Designing a minibinder against a SPOR domain-containing protein

The target is a SPOR domain-containing protein from unclassified Gemmatimonadota, possibly a single domain of it: MFAVQVLAVRSAAQVDEMLTRLKVMGFDGRVVRDTSGLFKIRVGRYATRDEATQTQRRLKTKLGGQPFVVEEP

The starting binder is: SEEEELGLLKERVRAYRLVVKYAEMYEKAKSKKARKKVVKKIIKKFNFDASDEEAMAVFREYAAQARRELKRLQ

The two are predicted to dock like this:
């Protein structure tokens, strides 16, 4: 499965801010916390890289930066 | 459509090449100060508001994926 990662931060406040911003833009963000305690925000859960890339292009246009397609189990 | 598939491929390659570009800048940096400047560019570009060490751990995952996928697409 694939998703678009848009943020990796330590601050829960920054997570909440980004989730709200994504919602306003029409996206549902998910929070993933790694073993180090870092918060990662991902959008979608897609079967193919092409599907995730469609979302990555939209997110890049609306958020800027470089949202990145990541693989998930 | 064929045009949509080509556009998606181009965007994937662009993203992978950008990641590899930053990874090479980091690897070629000649001093700790130069390396820190590269890490700050990476943090800003990819939205990694964390310590340099934490940001680079995430970035290395991106770089490994980018290198694998560029090889596969050759």
């Amino acid at each position: 499965m694939f998703a678009v990662q848009v943020l990796a931060v330590r601050s829960a406040a920054q997570v909440d801010e980004m989730l709200t911003r994504l919602k306003v833009m029409g996206f549902d963000g998910r929070v993933v916390r790694d073993t180090s305690g870092l918060f990662k925000i991902r959008v979608g859960r897609y079967a193919t890289r092409d599907e995730a890339t469609q979302t990555q292009r939209r997110l890049k246009t609306k958020l800027g930066g470089q949202p990145f397609v990541v693989e998930e189990p | 459509s064929e045009e949509e598939e080509l556009g998606l491929l181009k965007e994937r390659v662009r993203a992978y090449r950008l990641v590899v570009k930053y990874a090479e800048m980091y690897e070629k940096a000649k001093s700790k100060k130069a390396r820190k400047k590269v890490v700050k560019k990476i943090i800003k570009k990819f939205n990694f508001d964390a310590s340099d060490e934490e940001a680079m751990a995430v970035f290395r995952e991106y770089a490994a994926q980018a290198r694998r996928e560029l090889k596969r697409l050759q």

Every structure and outcome here expresses a prediction model's view of the interface, and none is a laboratory measurement.

1. Q: The starting binder is the first template, the best design so far, on which each mutant is built and judged. What do E54N, V58F and Q65S do in its third helix?
A: They are predicted to diminish binding sharply. The mutant cannot be placed reliably. In the template, E54 forms a salt bridge with target R10, Q65 hydrogen-bonds to the target's V69 backbone, and V58 grazes target Q5, A8, L38 and K40. Lost polar contacts or crowding by phenylalanine could be responsible.

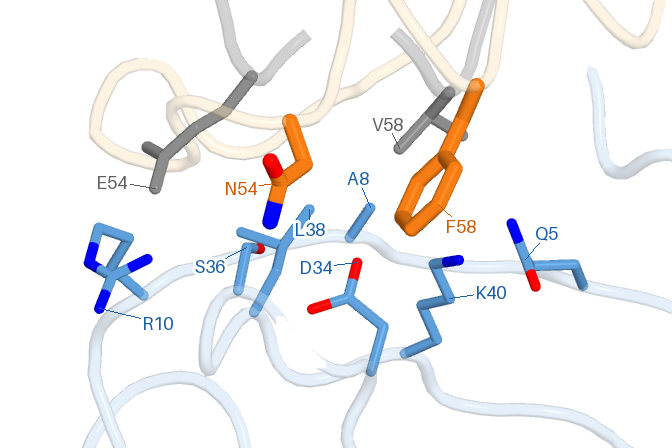
V58F and E54N, laid onto the template's pose, near target Q5, A8, R10, L38 and K40, with old side chains gray, new ones orange and target residues blue. Here and below, any dashes link polar atoms that lie close in one sampled model; the description keeps to bonds found in a majority of the models.

2. Q: How does the binder fare with E11M in helix 1?
A: Predicted binding falls steeply. Glutamate lies against target T53, Q56 and R57 and hydrogen-bonds to Q56, whereas methionine keeps only R57. Binder N47 also loses its backbone hydrogen bond to target A8, although binder E54 gains contact with target L38. An acid probably suits this polar, positively charged patch better.

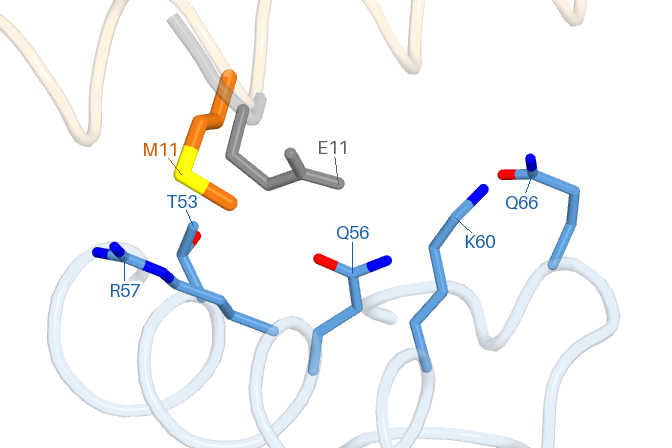
E11M beside target T53, Q56, R57 and K60.

3. Q: What if A15G removes a methyl group from helix 1?
A: This is predicted to diminish binding. Alanine brushes target Q66 and F68, while glycine retains only a faint touch on Q66. Glycine likely leaves the aromatic ring less covered and may also loosen the helix.

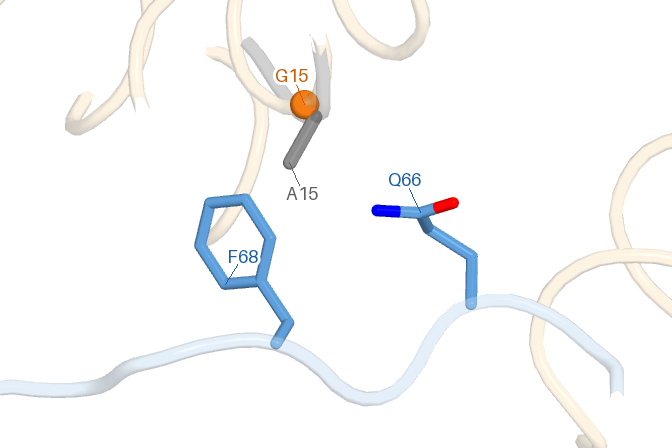
A15G with target Q66 and F68.

4. Q: What comes of L18H in helix 1 together with E69H in helix 3?
A: Binding is expected to be far weaker, and no dependable pose emerges. Template L18 rests on target Q66, and template E69 forms a salt bridge with target R49. Histidine offers neither leucine's oily surface nor glutamate's negative charge, but the effects cannot be separated.

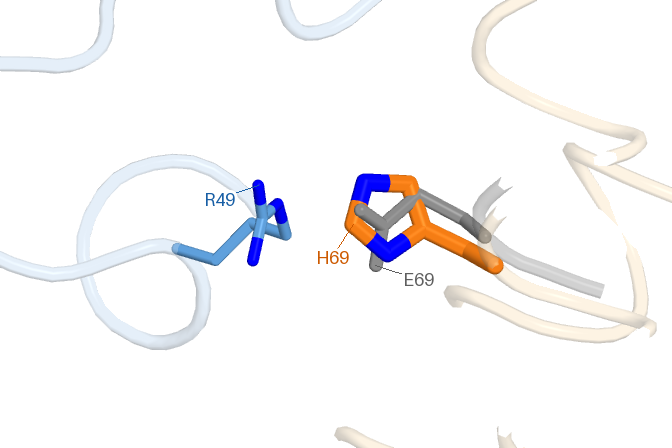
E69H next to target R49.

5. Q: What happens when Q65D and E69Q move a negative charge along helix 3?
A: Predicted binding is about the same, so the template stays. Binder position 65 trades its hydrogen bond to the target's V69 backbone for a salt bridge with target R49. Binder Q69 still touches that arginine but no longer pairs with its charge. The relocated bridge may make up for the losses.

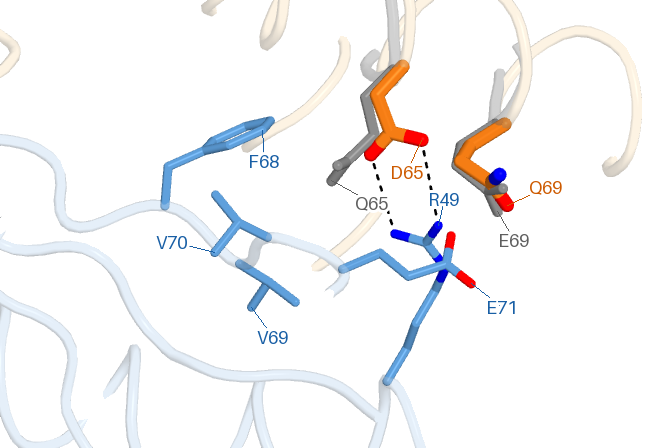
Q65D and E69Q near target R49, F68 and V69.

6. Q: What does E54L, alone in helix 3, do?
A: It is predicted to diminish binding greatly. Leucine contacts target R10 and L38 but cannot keep the salt bridge to R10. Backbone hydrogen bonds from binder K45 and N47 to target Q66 and A8 disappear, as does binder E11's contact with target T53. The glutamate may help seat the wider interface.

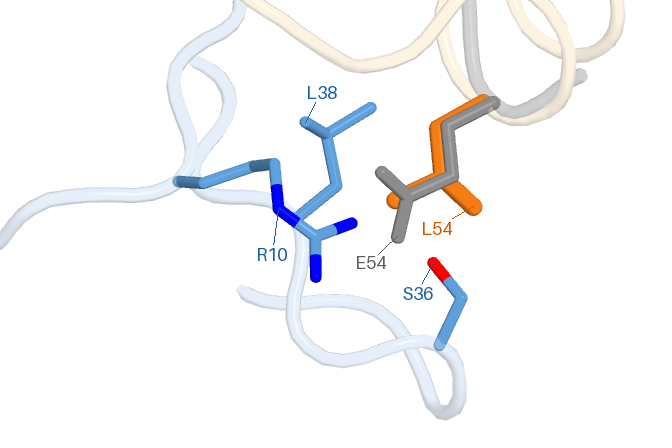
E54L among target R10, S36 and L38.

7. Q: How does lengthening an acid in the binder's loop, with D49E, turn out?
A: Modelled binding is essentially unchanged, and the mutation is not kept. Either residue makes backbone hydrogen bonds with target A8 and R10, lies against target V9 and hydrogen-bonds to target Q14. Backbone pairing depends little on side-chain length, which probably explains the tolerance.

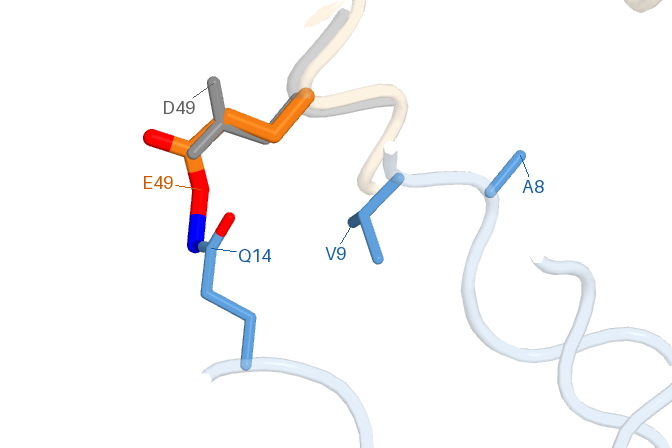
D49E alongside target A8, V9 and Q14.

8. Q: What if A15I puts a larger, branched side chain in helix 1?
A: It is predicted to boost binding, and this mutant becomes the template. Where alanine only skims target Q66 and F68, isoleucine settles against both and reaches target Q56. Together with the glycine result, this suggests that nonpolar bulk fills useful space here. The gain comes even though binder K45 now sits near the similarly charged target K60.

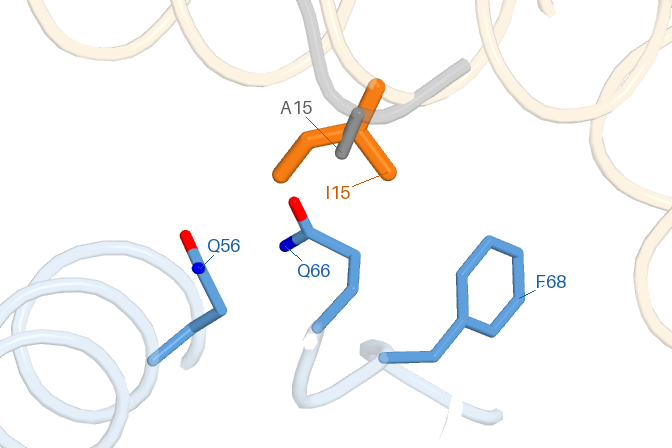
A15I with target Q56, Q66 and F68.

9. Q: What is the effect of L8I in helix 1 with K45N and F46L in helix 2?
A: Computed binding drops sharply, leaving the mutant's placement uncertain. Template L8 covers target D50, T53 and Q54, while template K45 and F46 meet target Q66. Altered branching or loss of the aromatic ring might spoil the fit, but no single mutation can be blamed.

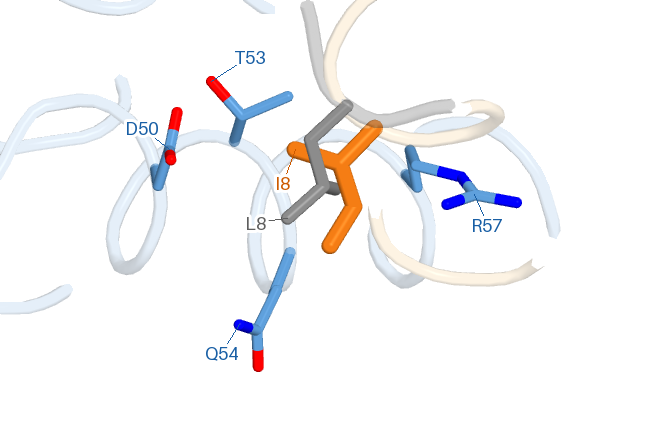
L8I facing target D50, T53, Q54 and R57.

10. Q: And E4L and L18I in helix 1, combined with K45R in helix 2?
A: These are predicted to diminish binding severely, with no trustworthy pose to inspect. Leucine cannot reproduce binder E4's hydrogen bond to target Q54, and arginine preserves a positive charge that lies near target K60 in the template. Binder L18 only grazes target Q66 beforehand. Which change matters most is unresolved.

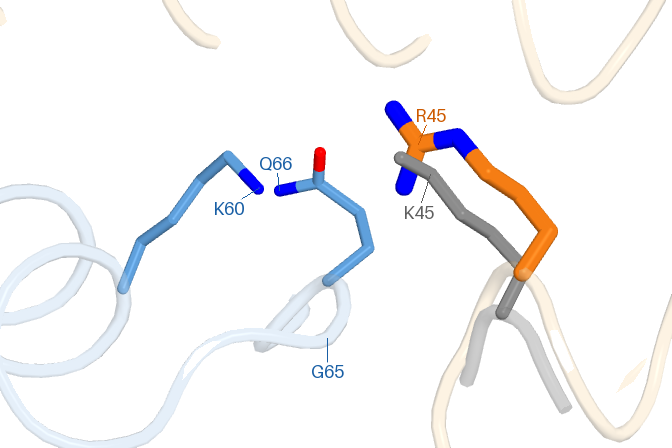
K45R, laid onto the template's pose, near target K60, G65 and Q66.

11. Q: What follows from Y16V in helix 1 and Y62H in helix 3?
A: Predicted binding is much weaker, and the model cannot settle on an arrangement. Both template tyrosines lean on target F68, and Y62 also hydrogen-bonds to target Q5. Smaller side chains plausibly leave the F68 ring poorly enclosed, though neither mutation is tested alone.

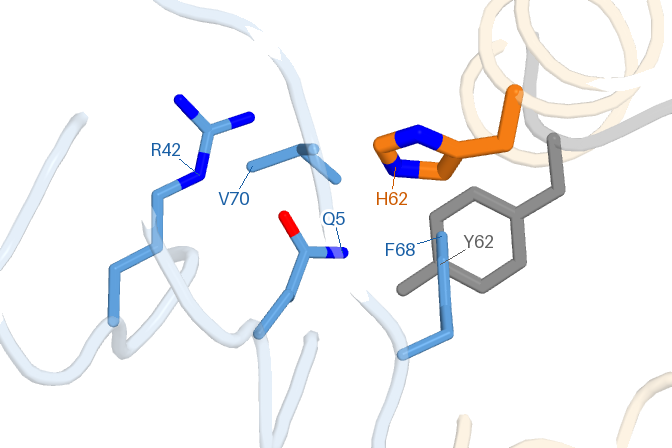
Y62H near target Q5, R42, F68 and V70.

12. Q: How does K45I in helix 2 compare with the template?
A: Predicted binding holds about level, so the template is retained. Isoleucine keeps the backbone hydrogen bond and contact with target Q66 while removing a positive charge near target K60. However, binder R14 now approaches that lysine. Binder E11 gains a hydrogen bond to target Q56, while binder I15 and Y62 lose packing against target Q56 and Q5, respectively. These shifts may cancel.

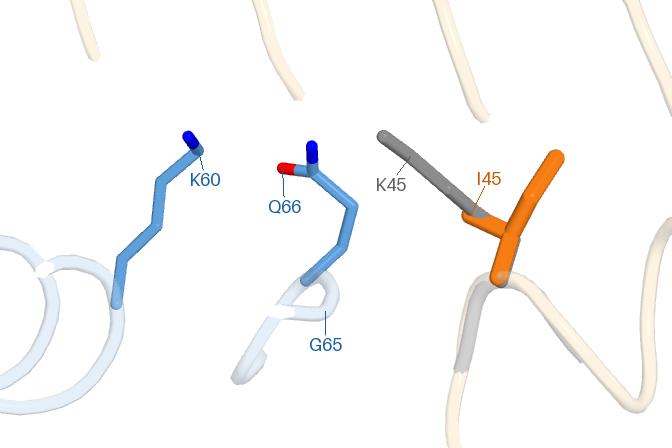
K45I beside target K60, G65 and Q66.

13. Q: What do V13I and I15V in helix 1 do alongside N47F in the loop?
A: They are predicted to boost binding, and all three enter the template. Binder position 13 has no steady target contact before or after, and V15 keeps target Q66 and F68 but lets go of Q56. Binder F47 loses asparagine's backbone bond to target A8 and merely brushes target G65. Nearby, binder F48 gains contact with target L7 and M18, the backbone bond to target Q66 passes from binder K45 to F46, and K45 leaves target K60. This rearrangement may help, but no mutation earns the credit individually.

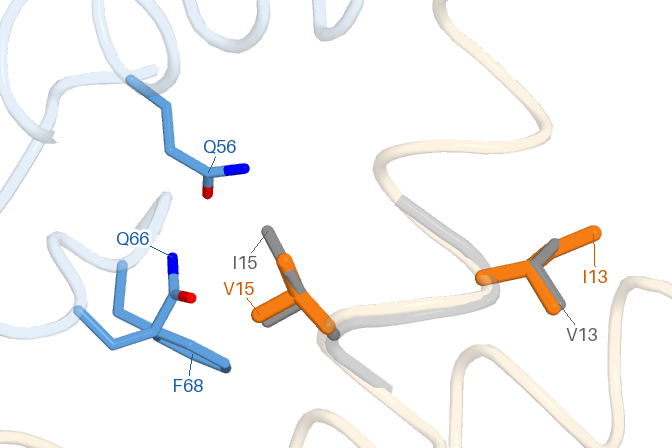
I15V and V13I with target Q56, Q66 and F68.

14. Q: What results from R12K in helix 1 plus E54I in helix 3?
A: A large loss of binding is predicted, without a reliable pose. Template R12 forms a salt bridge with target D50 and touches target R49 and T53. Template E54 now contacts target V9, R10 and L38 and hydrogen-bonds to the R10 backbone. Isoleucine's side chain cannot make that bond, and lysine's shorter reach may also contribute.

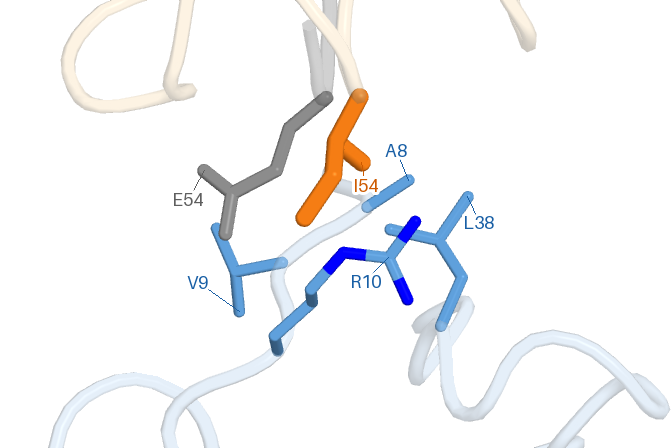
E54I, laid onto the template's pose, near target A8, V9, R10 and L38.

15. Q: What if E54K reverses a charge in helix 3?
A: This is predicted to diminish binding drastically. The mutant's position is uncertain, but lysine would replace the bond to the target's R10 backbone with a positive charge near that arginine. Every mutant lacking binder E54 fares far worse, suggesting that this site prefers an acid.

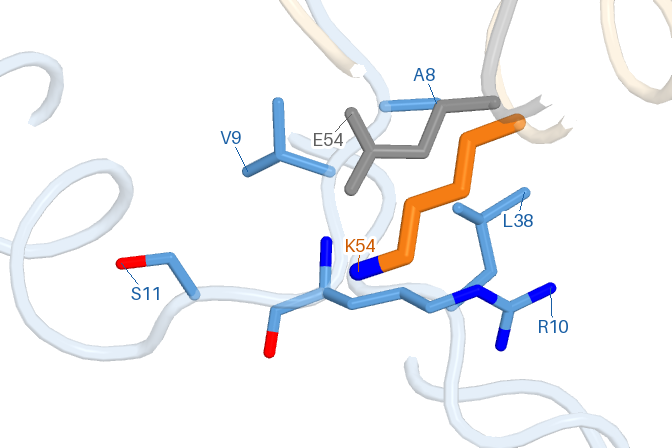
E54K, laid onto the template's pose, beside target V9, R10, S11 and L38.

16. Q: How do L8M and R14K, both in helix 1, play out?
A: Modelled binding weakens. Methionine keeps leucine's contacts with target D50, T53 and Q54 and adds R57, but lysine loses arginine's hydrogen bond to target Q66. Binder F48 also parts from target L7. The losses may outweigh both the added contact and the separation of binder E5 from the similarly charged target D50.

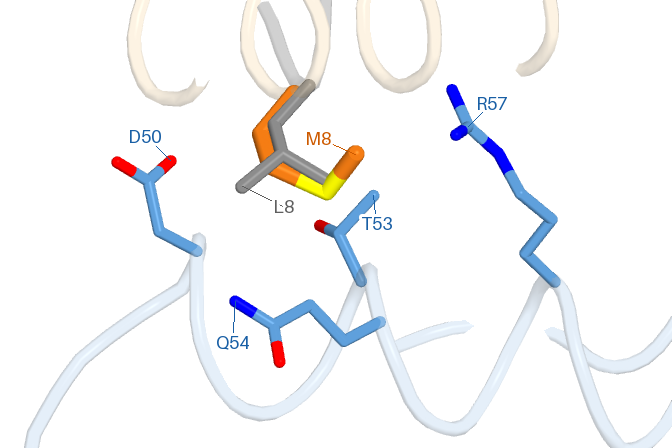
L8M facing target D50, T53, Q54 and R57.

17. Q: What happens when K45I in helix 2 is paired with F48I in the loop?
A: The pair is predicted to boost binding and is carried into the template. Whereas K45 only skims target G65 and Q66, binder I45 takes over the backbone bond to Q66 from binder F46. Binder I48 rests on target A8, giving up phenylalanine's contacts with target L7, M18, L63, G64 and G65. Binder F47 now covers target L7, and binder L18 meets target Q66. The loop may simply sit better. Since K45I alone changes little in an earlier template, the gain may depend on F48I or the changed surroundings.

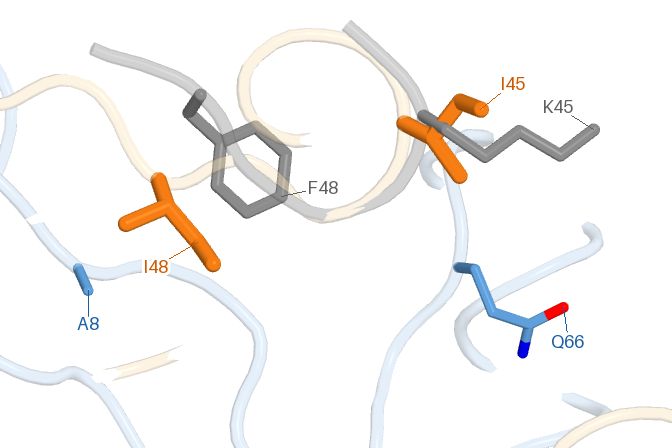
F48I and K45I near target A8 and Q66, with the old binder laid onto the new pose.

18. Q: What about L8V and E11R in helix 1 with I48L in the loop?
A: They are predicted to diminish binding. Binder V8 keeps leucine's partners, but L48 makes only glancing contact with target A8. Binder R11 hydrogen-bonds to target Q56 while bringing positive charge close to target R57. Hydrogen bonds from binder E4 and R14 to target Q54 and Q66 vanish. Repulsion and looser loop packing are both plausible causes.

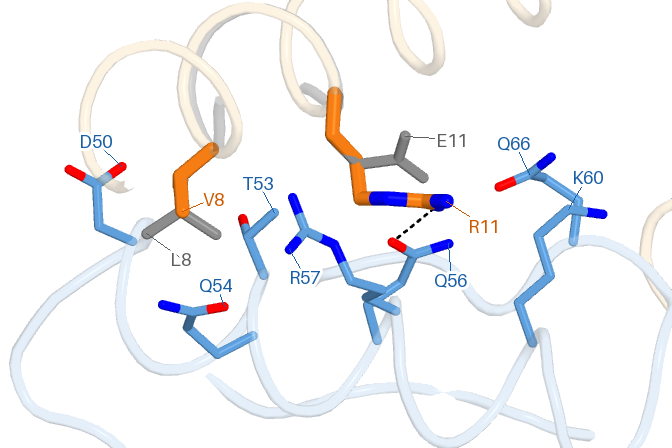
E11R and L8V with target D50, T53, Q54, Q56 and R57.

The best design overall is mutant 17, which carries V13I, A15V, K45I, N47F and F48I relative to the start. It has a confidently modelled interface and is predicted to bind far better than the starting binder.

Its sequence is: SEEEELGLLKERIRVYRLVVKYAEMYEKAKSKKARKKVVKKIIKIFFIDASDEEAMAVFREYAAQARRELKRLQ

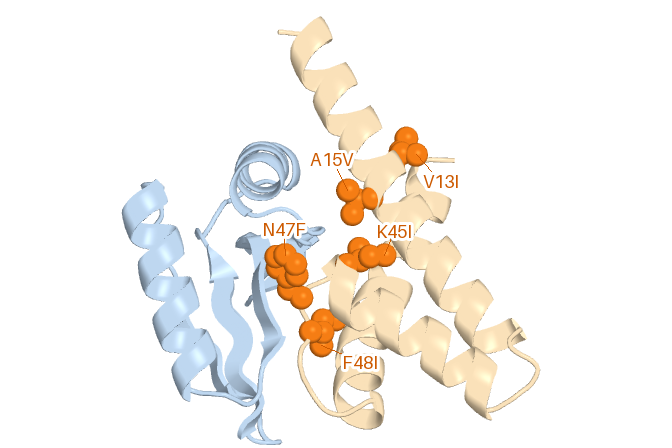
The whole final complex, with the target pale blue, the binder pale orange and side chains that differ from the start shown as orange spheres.

What does this target want from a binder? The predictions favor nonpolar and aromatic cover for target F68, supplied by binder V15, Y16, V19 and Y62. At binder position 15, isoleucine improves on alanine, and valine serves in the best design. They also favor backbone pairing, from binder position 45 to target Q66 and from binder positions 47 and 49 to target A8. The preferred combination there is I45, F46, F47 and I48, with either aspartate or glutamate tolerated at 49.

Around these contacts, the predictions favor complementary charges. The clearest cases are binder E54 beside target R10 and binder E11 near target R57. Evidence from combined mutations also supports keeping binder R12 opposite target D50, an acid at binder position 65 or 69 for target R49, binder L8 against the target's helix and binder R14 within reach of target Q66.

The changes to avoid, on these predictions, are hydrophobic or positive replacements at binder positions 11 and 54, glycine at 15, and shrinking the tyrosines at 16 and 62 together.